# Reading a minibinder interface, swap by swap: what an SRPBCC-domain protein favors

The target is an SRPBCC domain-containing protein from Paracoccaceae (possibly one domain of it): MTRNGITRSVRVPLAPGAAFDLFADGFDRWWPKEHCFCGEAALDRVFIDLEAMTWGEVTRDGHTALWGSILAAQKPDRLELGWQMDPRVSPWIPDPIAARASIVDLRFMPEPEGTLVTLRHHGFDRHGEGAEIMASVIVGLDRWAEWLADFATLAAGQEGPQD

The starting binder is a 92-residue minibinder: MPEEFESYEEAMEYLREENREIGERMRERVEELREEGYDPVDIAKEVWEELEERFPGVPFPIWAEVFAALRALAEGDEELFERLLEAFLEAQ

Modelled complex:
């Protein structure tokens, strides 16, 4: 896999720390539930857990399906998530091997009116077999644009500090 | 799709069955439209729209694979399309 991946940005009217917290602690509030492994009918919640350094979903019976590890968390500047989906099976399932994860890298850059949140999904060659398929889906289907727009919509309903 | 499942195992079993049904329908429609002489790009678009209408509420991992298969078809990569389709039909 030789593609550069995908980069998407949104501007939010929150200080970087508040934007970081809304992204991570607020994950369940902005992630669209129909886009989870178990489907909306079984889903209880999604999470980014900075204590366990994992992210994923929980079903109503308490089963956890991990989407991956958190590779770095340096509040308020940076969050780096492992995308541990196995593209070799159908349907895709979480991959237990963290080294085979592609990387979702978030940067929270301060601006005069808030924060520029930039996401880069890259490192698809780490998946090994199926890496090109994973890259093709992520780039072509481009769900990150929609997911970040949902985040930005939630953030716009949160008032930042008056300057 | 049912309104609720109470367990992960129930949900995954249902989704595995839907995955197979999606694969069977995809194969059937692609074959029909090929027999009628339609262009691969138009086939991919028509099949995508039909699957989206027929299988509402399908989670992202299944849609990701549908997208990958139909994109391979539209790009003329027959070997990849057939491999991805077979994975659908043989889902665990």
């Amino acid at each position: 896999m030789t593609r550069n991946g995908i980069t998407r940005s949104v501007r939010v009217p929150l200080a970087p720390g508040a934007a970081f917290d809304l992204f991570a602690d607020g994950f369940d509030r902005w992630w669209p539930k129909e886009h989870c492994f178990c489907g909306e009918a079984a889903l209880d919640r999604v999470f980014i857990d900075l204590e366990a350094m994992t992210w994923g979903e929980v079903t109503r019976d308490g089963h956890t399906a991990l989407w991956g590890s958190i590779l770095a968390a340096q509040k308020p500047d940076r969050l780096e998530l492992g995308w541990q989906m196995d593209p070799r099976v159908s349907p895709w399932i979480p991959d237990p091997i963290a080294a085979r994860a592609s990387i979702v890298d978030l940067r929270f850059m301060p601006e005069p009116e808030g924060t520029l949140v930039t996401l880069r999904h890259h490192g698809f060659d780490r998946h090994g077999e199926g890496a090109e398929i994973m890259a093709s889906v992520i780039v072509g289907l481009d769900r990150w644009a929609e997911w970040l727009a949902d985040f930005a919509t939630l953030a716009a309903g949160q008032e930042g500090p008056q300057d | 799709m049912p309104e609720e499942f109470e367990s992960y195992e129930e949900a995954m079993e249902y989704l595995r069955e839907e995955n197979r049904e999606i694969g069977e329908r995809m194969r059937e429609r692609v074959e029909e439209l090929r027999e009628e002489g339609y262009d691969p790009v138009d086939i991919a678009k028509e099949v995508w729209e039909e699957l989206e209408e027929r299988f509402p509420g399908v989670p992202f991992p299944i849609w990701a694979e549908v997208f990958a298969a139909l994109r391979a078809l539209a790009e003329g990569d027959e070997e990849l399309f057939e491999r991805l389709l077979e994975a659908f039909l043989e889902a665990q």

Nothing here was made or tested in a lab: the structures and the binding outcomes alike are computed predictions.

## The site

SRPBCC folds are best known for a deep, mostly hydrophobic cavity. The site used here mixes greasy and polar surface. On the target, helices supply E34, H35, A41, A42 and the stretch from I133 to W147, strands supply T59, H63, A65 and W83, and loops supply C36–G39, R60, D61 and V89–I93.

In the starting model, the binder's N-terminal loop and helix 1 lay along the target's A41, D61 and H63. Helix 3 did most of the work: F60 sat on the target's H35, L141, R143 and W147, E65 hydrogen-bonded around S90 and W92, and F67 packed on V137, G140 and L141.

Each step below tries swaps on the parent sequence, meaning the best design so far.

## Helix 3 against the target's V137–L141 stretch

Step 1 combined Y8→E, P61→L, F67→I and L80→Y. Predicted binding was far weaker, so the parent sequence stayed as it was. Y8 had packed on the target's C38, T59 and H63, P61 on F37 and W92, F67 on V137, G140 and L141, and L80 on I133. The model could not place the variant reliably, so its new contacts can't be read. One possible factor is the negative charge that Y8→E put beside the target's D61.

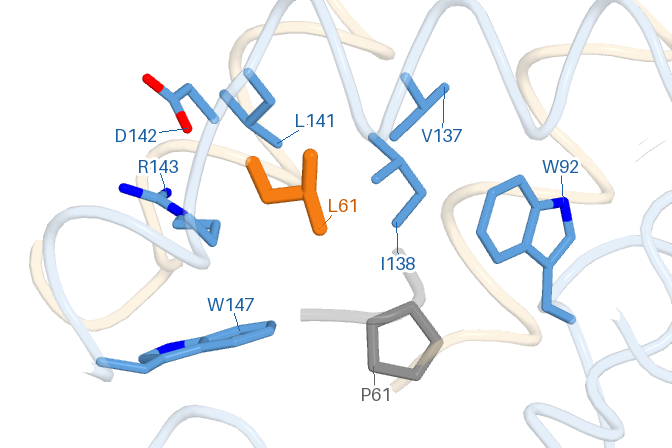
Close-up of P61→L laid onto the earlier design's pose, old side chain gray, new one orange, and the target's W92, V137, I138, L141, D142, R143 and W147 blue. The close-ups each come from a single predicted structure, whose polar contacts are dashed; only those that persist from model to model count as bonds in the text.

Step 2 combined S7→T, F67→Y and E90→N. This design was predicted to bind more tightly and became the new parent sequence. T7 still packed on the target's D61, Y67 kept all of F67's packing on V137, G140 and L141, and position 90 had no lasting contact either way. Small gains appeared elsewhere, such as R16 on the target's P91. The contacts at the swapped positions don't explain the improvement, though they show that this surface accepts tyrosine as readily as phenylalanine.

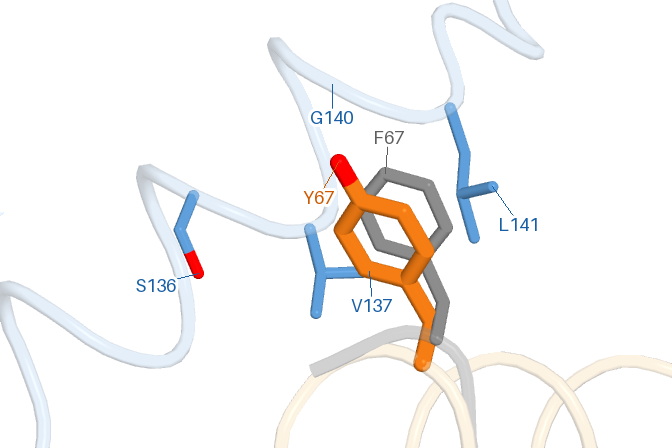
Close-up of F67→Y with the target's S136, V137, G140 and L141.

## The N-terminal loop, helix 1 and the target's S90 loop

Step 3 brought E4→H, N19→P and E65→L. The result was much weaker predicted binding, and the parent sequence was kept. E4 had only grazed the target's A41 and R60, but N19 and E65 both hydrogen-bonded to S90, and E65 also bonded to the backbone of W92. No trustworthy pose came back. Leucine cannot make side-chain hydrogen bonds, and proline tends to disrupt a helix, so either swap may have contributed.

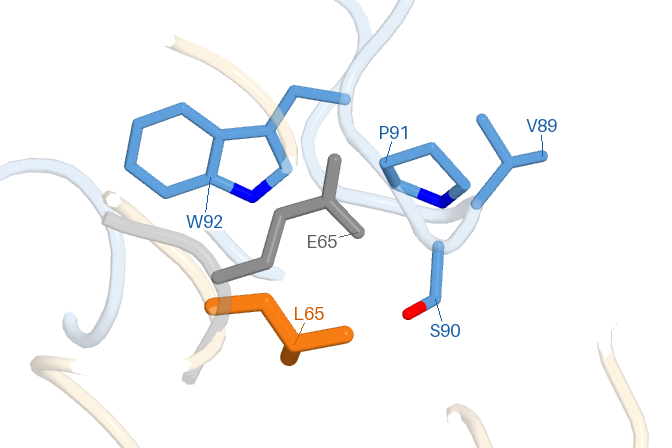
Close-up of E65→L with the target's V89, S90, P91 and W92.

Step 4 tried E4→Y, F5→W and A11→V. It too was predicted to bind far more weakly, and it was dropped. F5 had packed on the target's A41 and A42 and shared a backbone-to-backbone hydrogen bond with A41, while A11 lightly touched C38 and A42. The variant's placement was again unreliable. All three swaps added bulk, which this close-lying stretch may not have had room for.

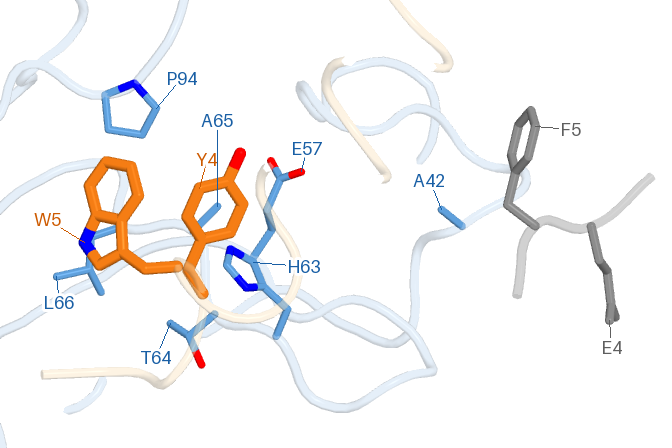
Close-up of E4→Y and F5→W laid onto the earlier design's pose, with the target's A42, E57, H63, T64, A65, L66 and P94.

Step 5 paired F5→P with N19→Q. Predicted binding was stronger, and both swaps were carried forward. P5 gave up the backbone hydrogen bond and kept only light contact with the target's A41, A42 and R60. Q19 held on to the hydrogen bond with S90 but lost N19's packing on P91. Nearby, E4 now packed on A41 and W48 on L141. On contacts alone the gain is hard to explain; proline's stiffer backbone may have steadied the loop.

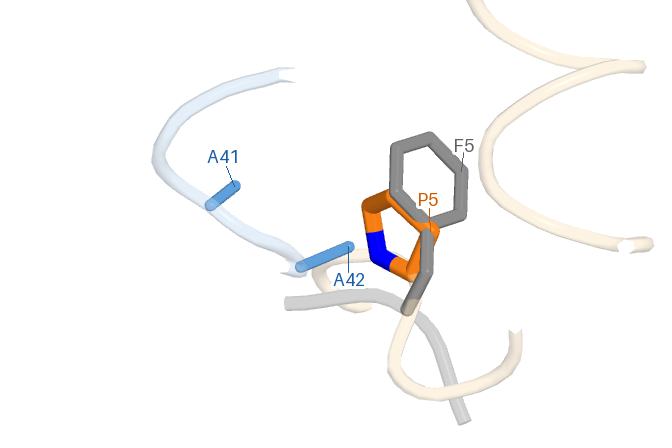
Close-up of F5→P with the target's A41 and A42.

## Helix 3 around the target's W92 and R143

Step 6 put in Y8→Q, A64→W, E65→V and Y67→Q. Predicted binding fell sharply, and the parent sequence stood. W64 reached far more of the target than A64 had, packing on H35, W83, W92, I138 and W147, yet the whole binder shifted. Q8 lost both Y8's packing on T59 and H63 and its backbone hydrogen bond to D61. V65 lost the bonds to S90 and W92, and Q67 kept only L141 while gaining a hydrogen bond to R143. The large tryptophan may have pushed helix 3 out of place.

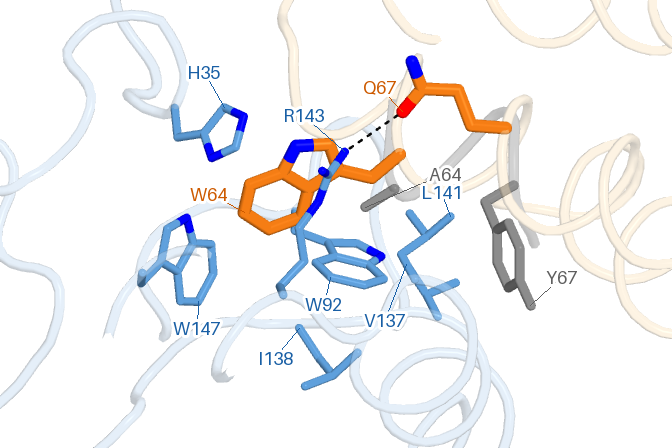
Close-up of A64→W and Y67→Q with the target's H35, W92, V137, I138, L141, R143 and W147.

Step 7 combined P61→V, W63→E, E65→Q and A91→P. The variant was predicted to bind more tightly and became the parent sequence. V61 packed on the target's F37 and W92, letting go of C36 and M85. E63 replaced a light touch on L141 with firm packing there and a salt bridge to R143. Q65 kept its hydrogen bond to S90 but lost the one to W92's backbone, and binder P91 made thinner contact than A91 had. The new pairing of opposite charges at E63 is a likely contributor, though no variant isolated it.

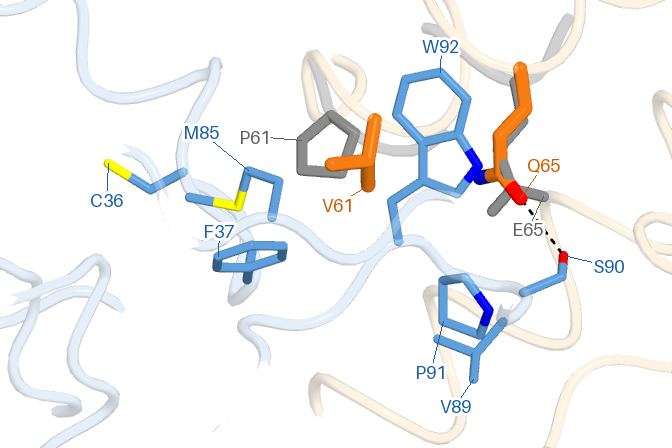
Close-up of P61→V and E65→Q with the target's C36, F37, M85, V89, S90, P91 and W92.

Step 8 tested E6→I, Y8→L, W48→L and A64→Y. Predicted binding was weaker, and the parent sequence was retained. Y64 spread over the target's W83, W92, V137, I138, L141 and R143, but F60 lost its packing on L141. L8 packed on H63 and A65 without Y8's backbone hydrogen bond to D61, and L48 lost W48's hold on L141. The added bulk at 64 may have crowded F60, so its extra contact came at a cost.

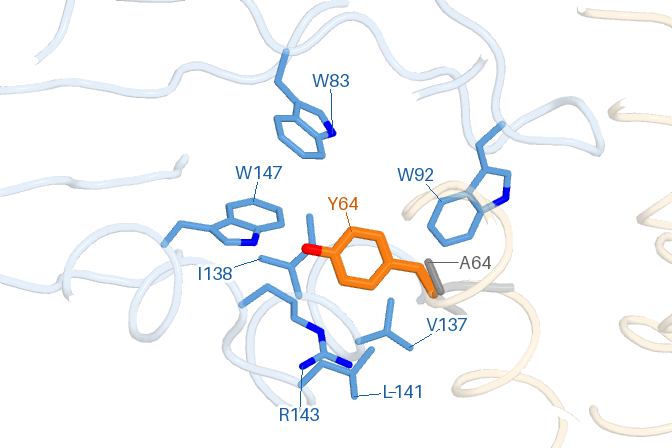
Close-up of A64→Y with the target's W83, W92, V137, I138, L141, R143 and W147.

## F60, Q65 and the C-terminal loop

Step 9 made the swaps L15→V, F60→M, Q65→I and L84→V. The design was predicted to bind much more weakly and was set aside. M60 kept the target's H35 and W147 but lost W83, L141, R143 and the backbone-to-backbone hydrogen bond with H35. I65 still packed on W92 but lost P91 and the hydrogen bond to S90. Positions 15 and 84 kept their contacts. Losing an aromatic ring at 60 and a polar group at 65 probably both mattered.

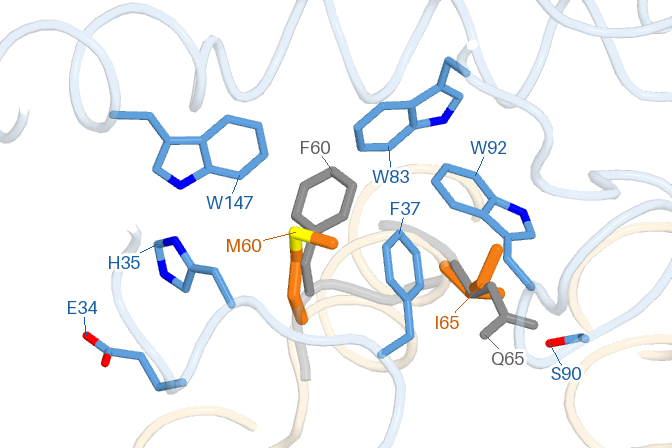
Close-up of F60→M and Q65→I with the target's E34, H35, F37, W83, S90, W92 and W147.

Step 10 combined V58→G, F60→M, Q65→N and Y67→L. Once more, predicted binding was far weaker, and the parent sequence was unchanged. M60 again lost L141, R143 and the backbone bond to H35, though it kept W83 and picked up F37. N65 traded the hydrogen bond with S90 for one with W92, and L67 no longer packed on V137. Asparagine is polar like glutamine but shorter, which may be why it lost S90.

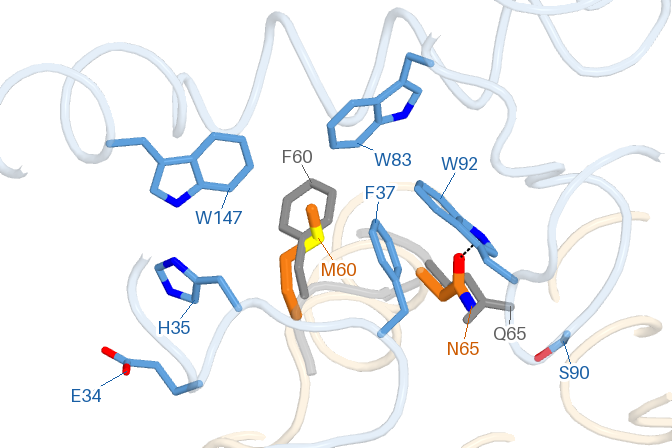
Close-up of F60→M and Q65→N with the target's E34, H35, F37, W83, S90, W92 and W147.

Step 11 introduced A64→K, F88→H and Q92→L. It was predicted to bind far more weakly, and the parent sequence held. The binder settled in a different pose, with K64 in a salt bridge to the target's E146 and L92 packed among H35, C36, F37, W67, W83 and M85. Q92 had instead packed on V89 and shared a backbone-to-backbone hydrogen bond with S90. A greasy leucine at 92 may have favored the alternative placement.

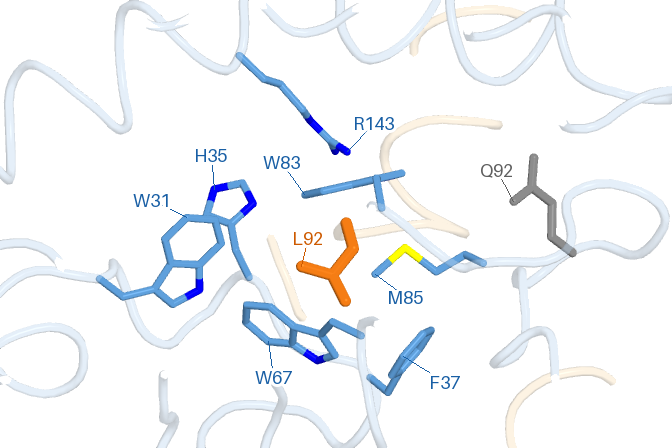
Close-up of Q92→L, with the old binder laid onto the new pose and the target's W31, H35, F37, W67, W83, M85 and R143.

## Helix 1, position 61 and the target's S136 end

Step 12 tried L15→N, Q19→K and V61→P. The outcome was weaker predicted binding, and none of the swaps was kept. N15 exchanged packing on the target's P91 for a side-chain hydrogen bond to F37's backbone. K19 still packed on P91 but lost the bond to S90, and P61 let go of W92. F60 also lost its backbone bond with H35. Together, these losses plausibly outweighed the new bond at 15.

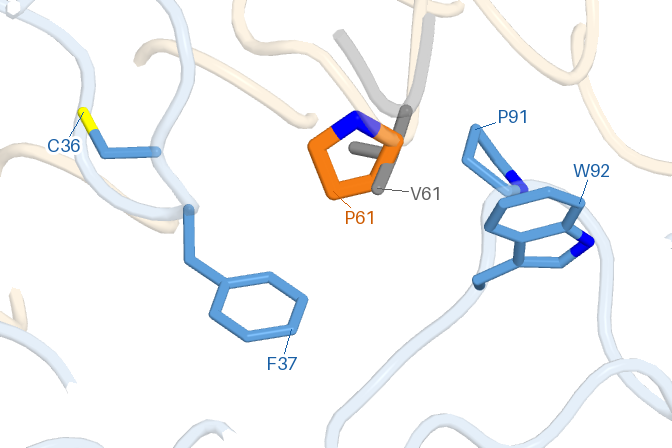
Close-up of V61→P with the target's C36, F37, P91 and W92.

Step 13 set P5→Q, Y67→K and P91→A together. Predicted binding was much weaker, so the parent sequence remained. Q5 lost even P5's light contact, K67 kept the target's V137 and L141 but not G140, and A91 touched only S90. A charged lysine suits this largely nonpolar patch poorly, which may be part of the reason.

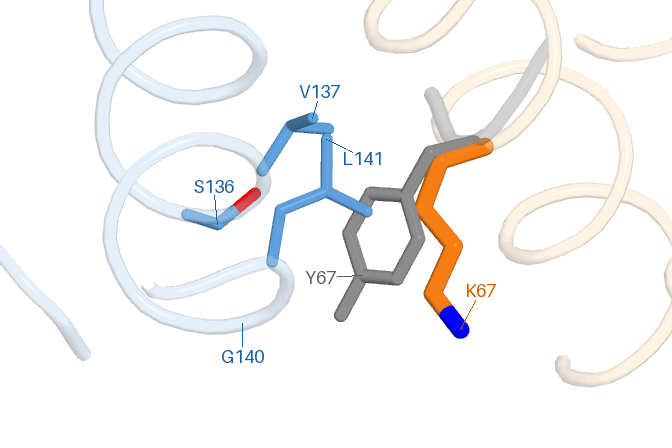
Close-up of Y67→K with the target's S136, V137, G140 and L141.

Step 14 joined E6→K, F60→V, A64→D and R71→Q. This variant, too, was predicted to bind far more weakly and was not kept. D64 gained a salt bridge to the target's R143, and Q71 a hydrogen bond to S136. V60, however, packed only on E34 and H35, and E63 lost its packing on L141. Valine is much smaller than phenylalanine, and the lost contact probably outweighed the polar gains.

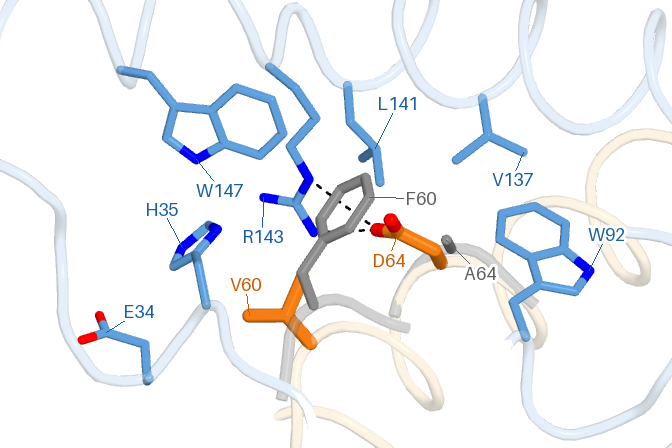
Close-up of F60→V and A64→D with the target's E34, H35, W92, V137, L141, R143 and W147.

Step 15 tested Q19→K, V61→P, R71→E and N90→E. Predicted binding was weaker, and the parent sequence was left alone. K19 again lost the hydrogen bond to S90. P61 this time kept both F37 and W92, E71 bonded to S136, and E90 made no lasting contact. Losing the S90 bond is the clearest local cost, but the swaps came together.

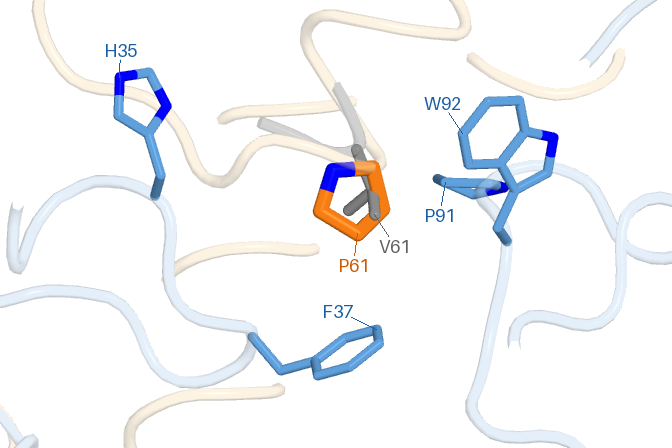
Close-up of V61→P with the target's H35, F37, P91 and W92.

The best design overall was therefore the parent sequence set at step 7, predicted to bind far more tightly than the start: MPEEPETYEEAMEYLREEQREIGERMRERVEELREEGYDPVDIAKEVWEELEERFPGVPFVIEAQVYAALRALAEGDEELFERLLEAFLNPQ

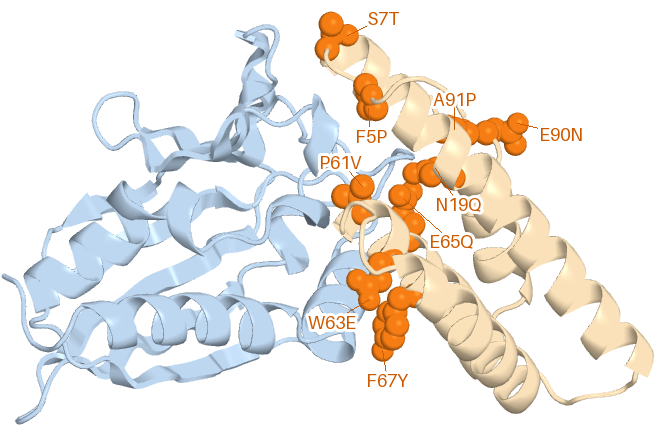
The whole final complex, target pale blue and binder pale orange, with the side chains that differ from the start as orange spheres.

## What this target wants from a binder

The predictions favor a helix 3 that is aromatic at two positions, polar at one and small at another. F60 carried the contacts with the target's H35, W83, L141, R143 and W147, and every design with methionine or valine there fared far worse. Position 67 favored tyrosine over V137, G140 and L141; designs with isoleucine, glutamine, leucine or lysine all lost ground. Position 65 favored glutamine, long and polar enough to reach S90, whereas leucine, valine, isoleucine and asparagine appeared only in much weaker designs. At 64, alanine outlasted tryptophan, tyrosine, lysine and aspartate, so extra contact or a new salt bridge there was no guarantee of a gain.

Around that core, the predictions favor E63 opposite the target's R143, V61 against F37 and W92, Q19 bonded to S90, Y8 near T59 and H63, and proline at position 5. Best avoided are bulk at 64, greasy side chains at 65, lysine at 19 and a charge at 67. Most of these swaps were tried in groups, so each lesson is a strong hint, not an isolated effect.